Interviewer: One glutamate stands out on this target, a bacterial HTH cro/C1-type domain-containing protein: the starting minibinder surrounds it with arginines, phenylalanines and a glycine backbone.

The target sequence is MTREIPLDTPGEILAEEWLGPMGITQYALAKAIDVPARRINEIVQGKRAITADTAVRLGAFFGVDPQSWMNLQTHYDTEQAREKLGDRLIQIRRNGVANESIASLR

The starting binder is METLKEIAERFLESVKENPNPFEAISDRFAVRYKTKELVKEGKISEDLFYLLFGGIQFPSSTNEEADNQYRNEMVKRSEKFIKLIQ

In silico complex, binder last:
Amino acid sequence: MTREIPLDTPGEILAEEWLGPMGITQYALAKAIDVPARRINEIVQGKRAITADTAVRLGAFFGVDPQSWMNLQTHYDTEQAREKLGDRLIQIRRNGVANESIASLR
Amino acid sequence: METLKEIAERFLESVKENPNPFEAISDRFAVRYKTKELVKEGKISEDLFYLLFGGIQFPSSTNEEADNQYRNEMVKRSEKFIKLIQ
């Protein structure tokens, strides 16, 4: 089923919830965390994922847990994949293991 | 068709009812989307977007203390947000 509400990218959240309200430019952020400005720009544009390296740098800069950035990226990636696969997931579930089989393994 | 107030109240209820912050994530994105829409239309101030969402980290762990701190802050922000919107 196609998502009715657009899925915001991790880059949109970085720009709109952190950089914007704090008055921090992408260039200033890139310099502060020692990465090329293109990396930050591509993340904000939704063209590049937040990697573990970037998440650790952002976590240090903002004083937050790097895992928060990784969870945000993982949520986005999972939901995007779910949307792209759509009804194929129904067939994959039908081909898959029975719930009773999974329960017997515990 | 839902008003921003209705969507925000659903989010607040979801945050209060769920120890796992990820259970409320869909409602968080719904409030976020609707707030951005109304800011773009000039119907509410961008400051209201920042009040609710500015500088609050995304849920990051199964750590009960961190989850409680996130939930408490989002409840506080959501209650203030709801009082300030029409």

How do they fit together?

Designer: Every structure here is a model, and every verdict on binding is computed rather than measured. That glutamate is the target's E17, which forms an acidic patch with D8 and E16. The binder's second helix faces it with R28, R32 and K36, while the third rests against E16, E17 and P21. The binder loop that follows reaches the target's S68, N71, L72 and H75.

Interviewer: The first candidate makes the substitution F58->K in that loop. What does the phenylalanine touch?

Designer: It lies against the target's S68, N71, L72 and H75. With lysine, the candidate is predicted to bind worse, so the starting design remains the running best. K58 has only a backbone hydrogen bond to S68. Although the binder's F29 picks up L7, its Q57 lets go of V64 and D65, and P59 loses its bond to N71. A flexible, charged chain probably cannot replace a broad ring that covers this surface and steadies the loop.

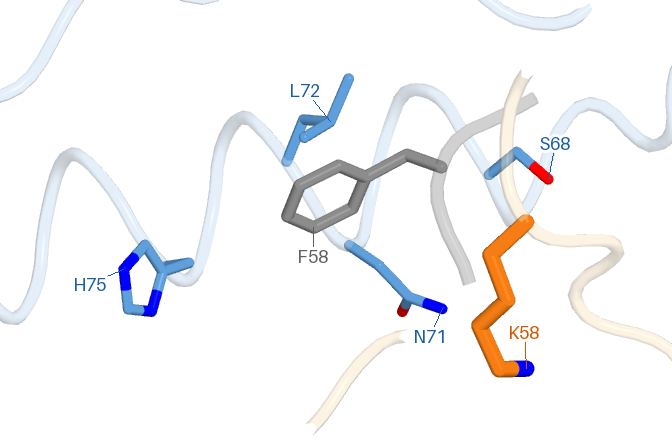
F58->K beside the target's S68, N71, L72 and H75, with the old side chain gray, the new one orange and target residues blue. Each close-up shows one of several predicted models, with close polar atoms joined by dashes; the text goes by what most predictions agree on, which may be fewer bonds.

Interviewer: What about S61->G, further along the loop?

Designer: The serine only grazes the target's N71. This candidate is predicted to bind better and becomes the running best. The contacts don't explain it: G61 makes no lasting contact, and the binder's F22 comes off N71. Glycine allows backbone angles that other residues resist, so it may let the loop settle more comfortably.

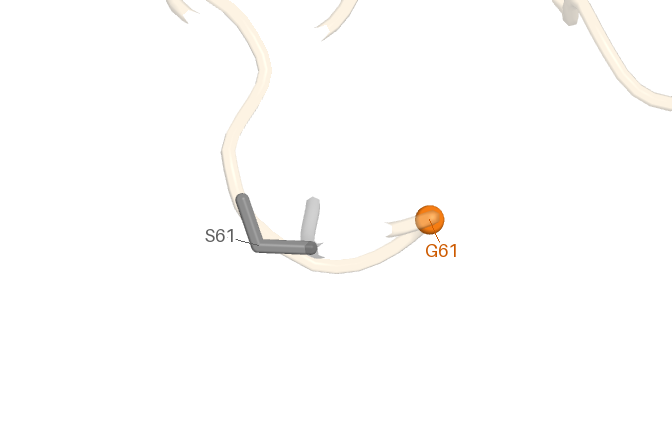
S61->G, with no target residue near enough to draw.

Interviewer: Keeping that glycine, what happens with F22->M and F29->Y together?

Designer: Both sit on the second helix. In the running best, F22 has no stable contact and F29 rests on the target's I13. The pair is predicted to bind better, and both substitutions carry forward. M22 reaches H75, and Y29 covers L7 as well as I13. In the binder's loop, S60 meets Q67 and N63 hydrogen-bonds to D65, while Q57 loses its bond to the D65 backbone. Wider coverage may account for the gain, but neither substitution can take the credit alone.

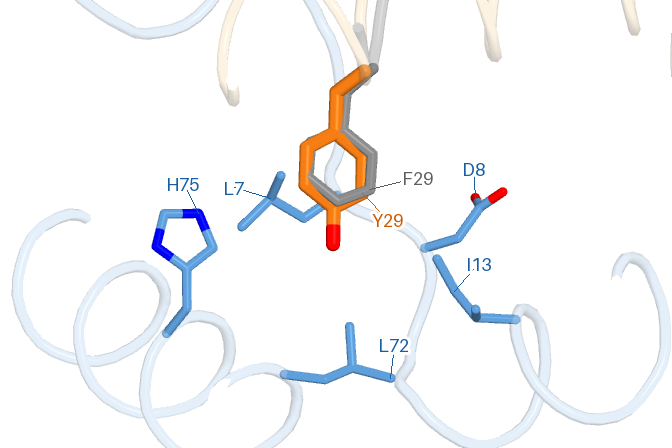
F29->Y among the target's L7, D8, I13, L72 and H75.

Interviewer: How does R28->Y with M74->R fare?

Designer: R28 forms a salt bridge with the target's E17, and M74, on the fourth helix, has no steady contact. Predicted binding is about the same, so neither is kept. Y28 hydrogen-bonds to E17, R74 just brushes that glutamate, and the binder's Q57 regains its bond to D65. A positive charge leaves one position near E17 and appears at another, so the effects may cancel.

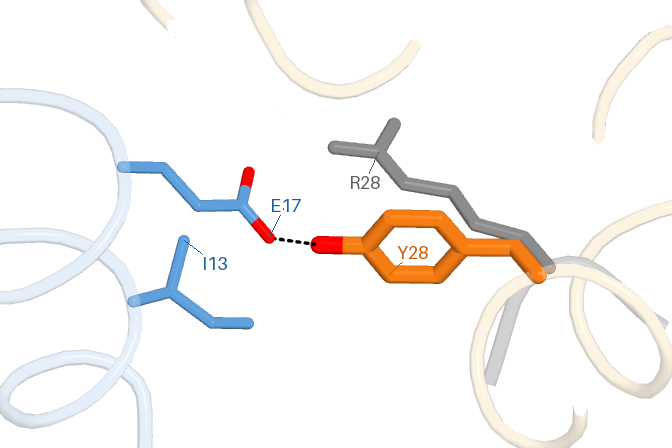
R28->Y next to the target's I13 and E17.

Interviewer: And R28->Y with Y50->I?

Designer: Besides the arginine's bridge to E17, this changes a third-helix tyrosine that leans on the target's P21. The candidate is predicted to bind worse and is dropped. Y28 touches I13 and hydrogen-bonds to E17, and I50 still meets P21. Other contacts shuffle, with the binder's M22 and F58 leaving H75 while Y29 reaches it. The missing charge is a plausible cause, though this pair cannot separate the substitutions.

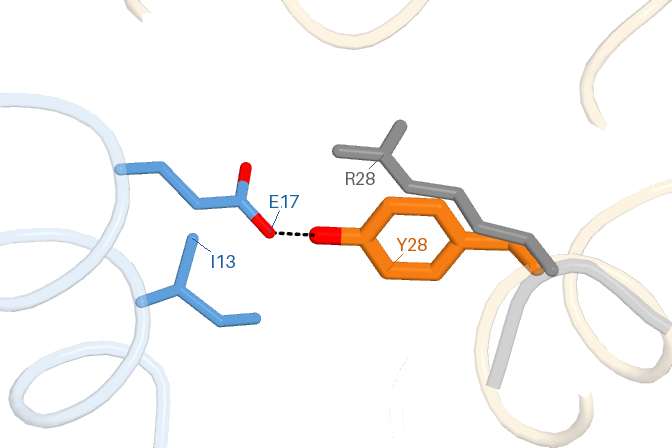
R28->Y, shown with I13 and E17 of the target.

Interviewer: What does R28->Y do alone?

Designer: Now the arginine paired with E17 is the only residue replaced. The prediction is that it binds far worse, and the running best stands. Y28 still hydrogen-bonds to E17, but the binder's loop loses its contacts from S60 to Q67 and from N63 to D65. I infer that a neutral hydroxyl is a poor substitute for a positive charge in such an acidic patch. That also suggests M74->R compensates when present, perhaps by restoring charge near E17.

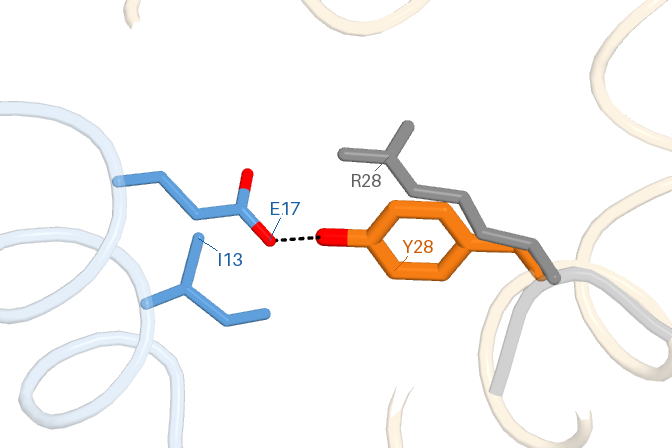
The single substitution R28->Y near the target's I13 and E17.

Interviewer: Another candidate combines R28->Y with V75->I. Where is that valine?

Designer: It is on the binder's fourth helix, with no regular target contact, while R28 again starts out bridged to E17. Together they are predicted to bind worse, so neither stays. Y28 makes its hydrogen bond to E17, and I75 stays clear of the target. The binder's I25 loses the target's H75, and Q57 regains D65. The lost salt bridge probably matters here too, but the contacts don't show why the drop is smaller than with tyrosine alone.

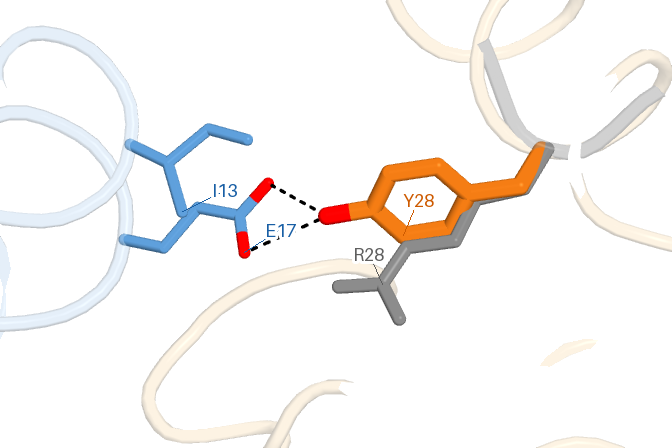
R28->Y with the target's I13 and E17 alongside.

Interviewer: What about reversing a charge with K80->E?

Designer: K80, also on the fourth helix, has no lasting contact with the target. Predicted binding is essentially unchanged, and the lysine stays. E80 makes no contact either, so this charge is probably too far from the acidic patch to count.

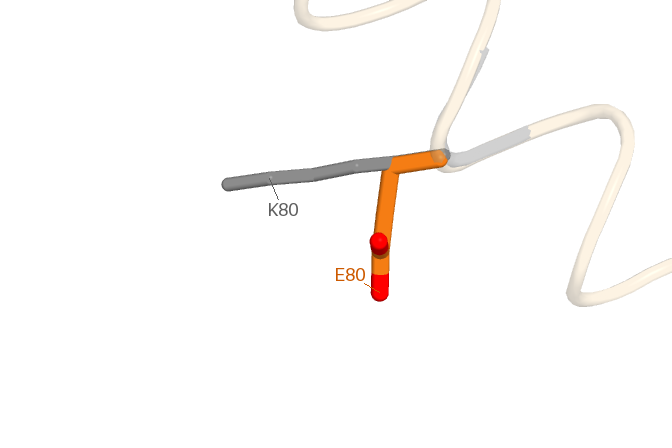
K80->E, with no target residue close enough to appear.

Interviewer: And Y50->I by itself?

Designer: The tyrosine rests on the target's P21. Isoleucine is predicted to bind about as well and is not adopted. It rests on P21 too, so a nonpolar side chain seems sufficient against the proline ring. That points to R28->Y as the likelier source of the loss when the two are combined.

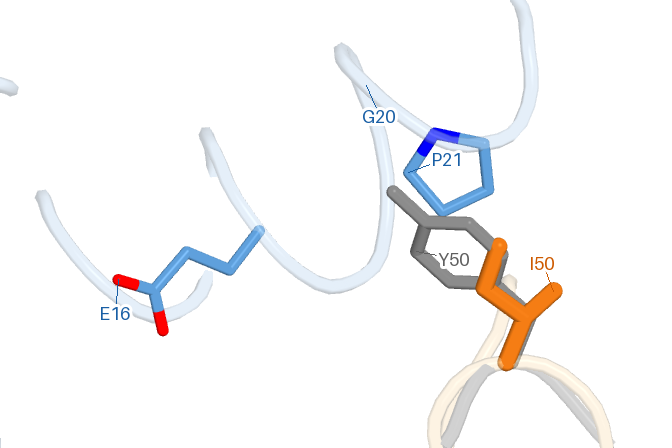
Y50->I facing the target's E16, G20 and P21.

Interviewer: How about S26->D with R28->Y?

Designer: S26, on the second helix, has no stable partner on the target, whereas R28 has E17. This combination is predicted to bind worse and is set aside. D26 finds no partner, and Y28 again offers E17 a hydrogen bond in place of a salt bridge. That exchange is the likely cost, and the aspartate's own effect is unclear.

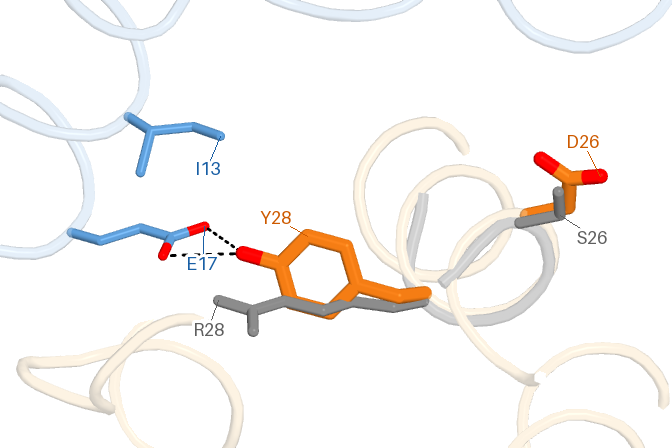
R28->Y and S26->D, with the target's I13 and E17.

Interviewer: What happens with M22->L?

Designer: The methionine lies against the target's H75. The predictions show no real difference in binding, so it remains. L22 hardly reaches H75. In the binder's loop, F58 and P59 lose their backbone bonds to S68 and N71, and S60 leaves Q67, while Q57 gains D65 and S68. These shifts may balance, and close contact from position 22 appears dispensable.

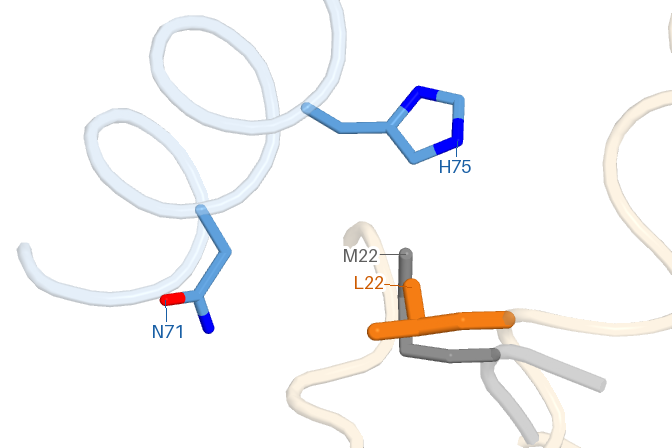
M22->L near the target's N71 and H75.

Interviewer: And F53->H, on the third helix?

Designer: F53 presses against the target's E17. With histidine, predicted binding holds level, and the running best keeps its phenylalanine. H53 sits against E17 as well, though the binder's Y29 slips off I13. Either flat ring seems able to cover the glutamate's side chain.

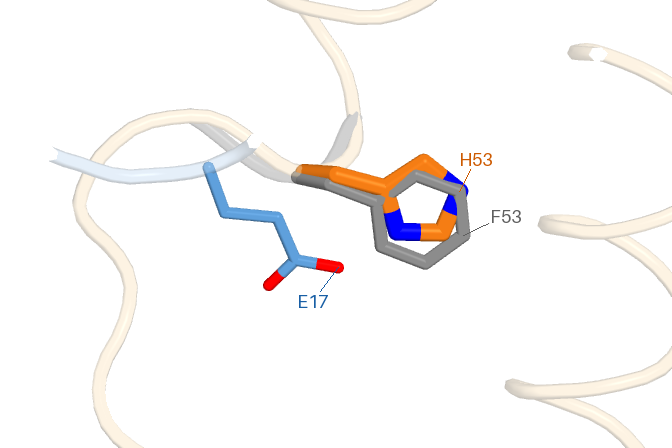
F53->H against the target's E17.

Interviewer: What does L38->Y do together with Y50->I?

Designer: L38, on the second helix, has no consistent target contact, and Y50 touches P21. The candidate is predicted to bind much like the running best, which stays in place. Y38 does not engage the target, I50 keeps P21, and the binder's Q57 adds contact with S68. The extra ring probably lies where it has little to offer the interface.

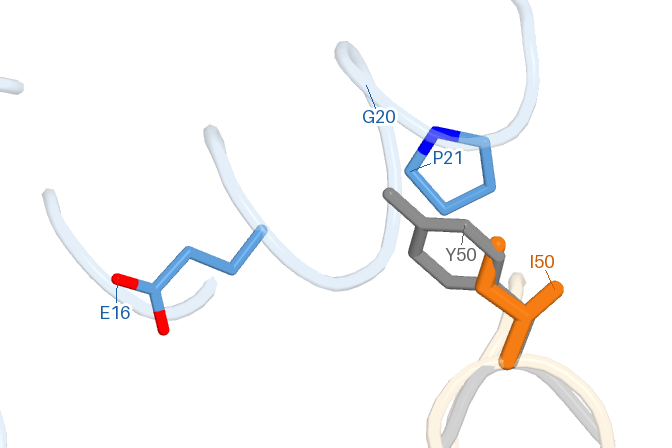
Y50->I beside the target's E16, G20 and P21.

Interviewer: And E46->K with Y50->I?

Designer: Both are on the third helix, E46 without a steady contact and Y50 on the target's P21. Binding is predicted to stay about where it is, so neither is retained. K46 finds no partner, I50 holds P21, and the binder's Q57 again touches S68. Positive charge apparently adds little when it does not reach an acidic residue.

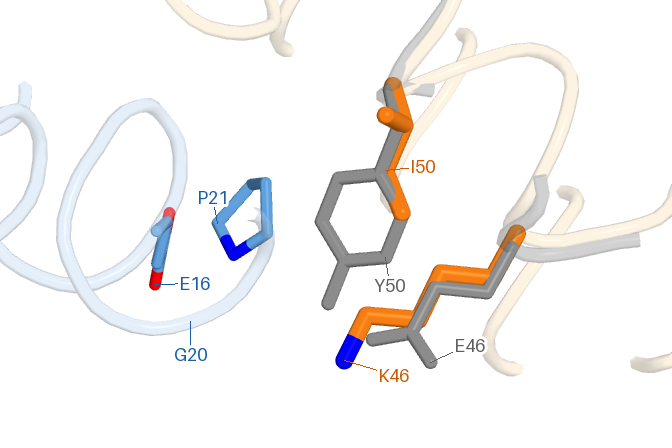
Y50->I and E46->K, with the target's E16, G20 and P21.

Interviewer: What about a larger ring, Y29->W?

Designer: Y29 covers the target's L7 and I13. Tryptophan comes out about even in predicted binding, and tyrosine stays. W29 keeps both contacts, extends to L72 and H75, and hydrogen-bonds to H75, while the binder's Q57 gains D65 and S68. The contacts don't explain why all this brings no advantage.

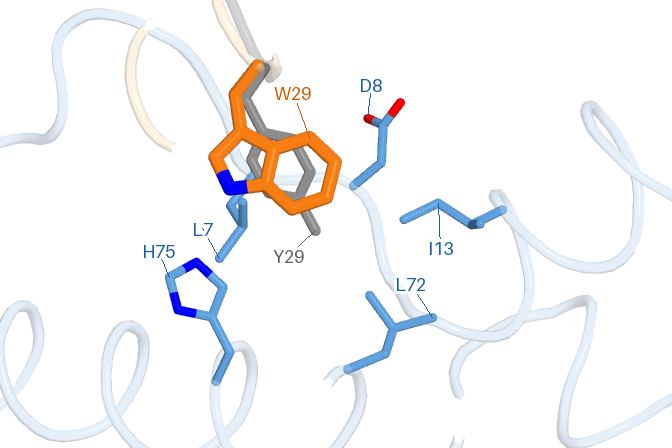
Y29->W among the target's L7, D8, I13, L72 and H75.

Interviewer: And an acid there, Y29->E?

Designer: That replaces the same ring on L7 and I13. The candidate is predicted to bind neither better nor worse, and it is not carried forward. E29 gives up I13 but keeps L7, forms a salt bridge with the target's R3 and hydrogen-bonds to H75. The binder's Q57 again gains D65 and S68. This spot offers both nonpolar and polar partners, so different chemistries can probably do similar work.

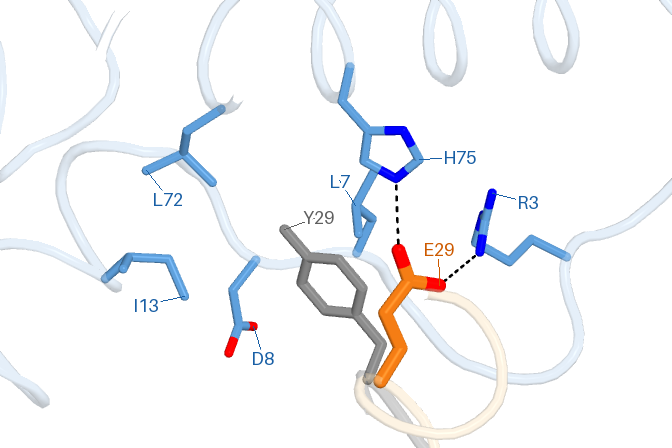
Y29->E with the target's R3, L7, D8, I13, L72 and H75.

Interviewer: Which design is best overall?

Designer: The one carrying S61->G, F22->M and F29->Y. It is predicted to bind better than the start, and its interface is modelled with confidence.

Its sequence is METLKEIAERFLESVKENPNPMEAISDRYAVRYKTKELVKEGKISEDLFYLLFGGIQFPSGTNEEADNQYRNEMVKRSEKFIKLIQ

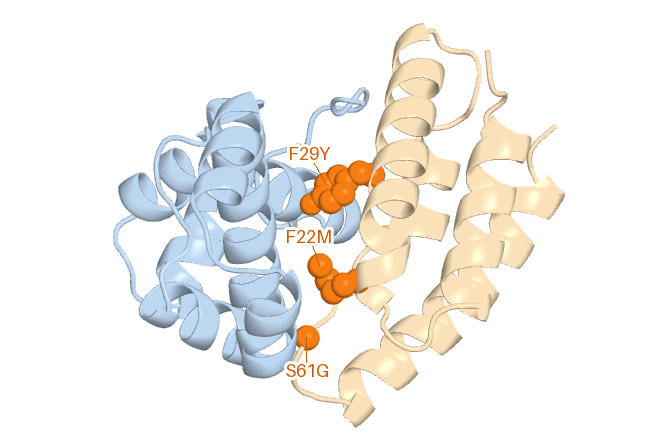
The whole final complex, with the target pale blue, the binder pale orange and side chains that differ from the start as orange spheres.

Interviewer: So what does this target want from a binder?

Designer: The predictions favor positive side chains that reach its acidic patch: R28 at E17, with R32 and K36 also bridging to the patch, although those two are never varied. They favor the ring of F58 over the target's N71, L72 and H75, and glycine rather than serine at binder position 61. M22 and Y29 help as a pair, but 22 accepts leucine, and 29 accepts tryptophan or glutamate. Binder position 50 is content with tyrosine or isoleucine on P21, and 53 with phenylalanine or histidine on E17. They argue against lysine at 58, and against trading R28 for tyrosine without another positive charge near E17.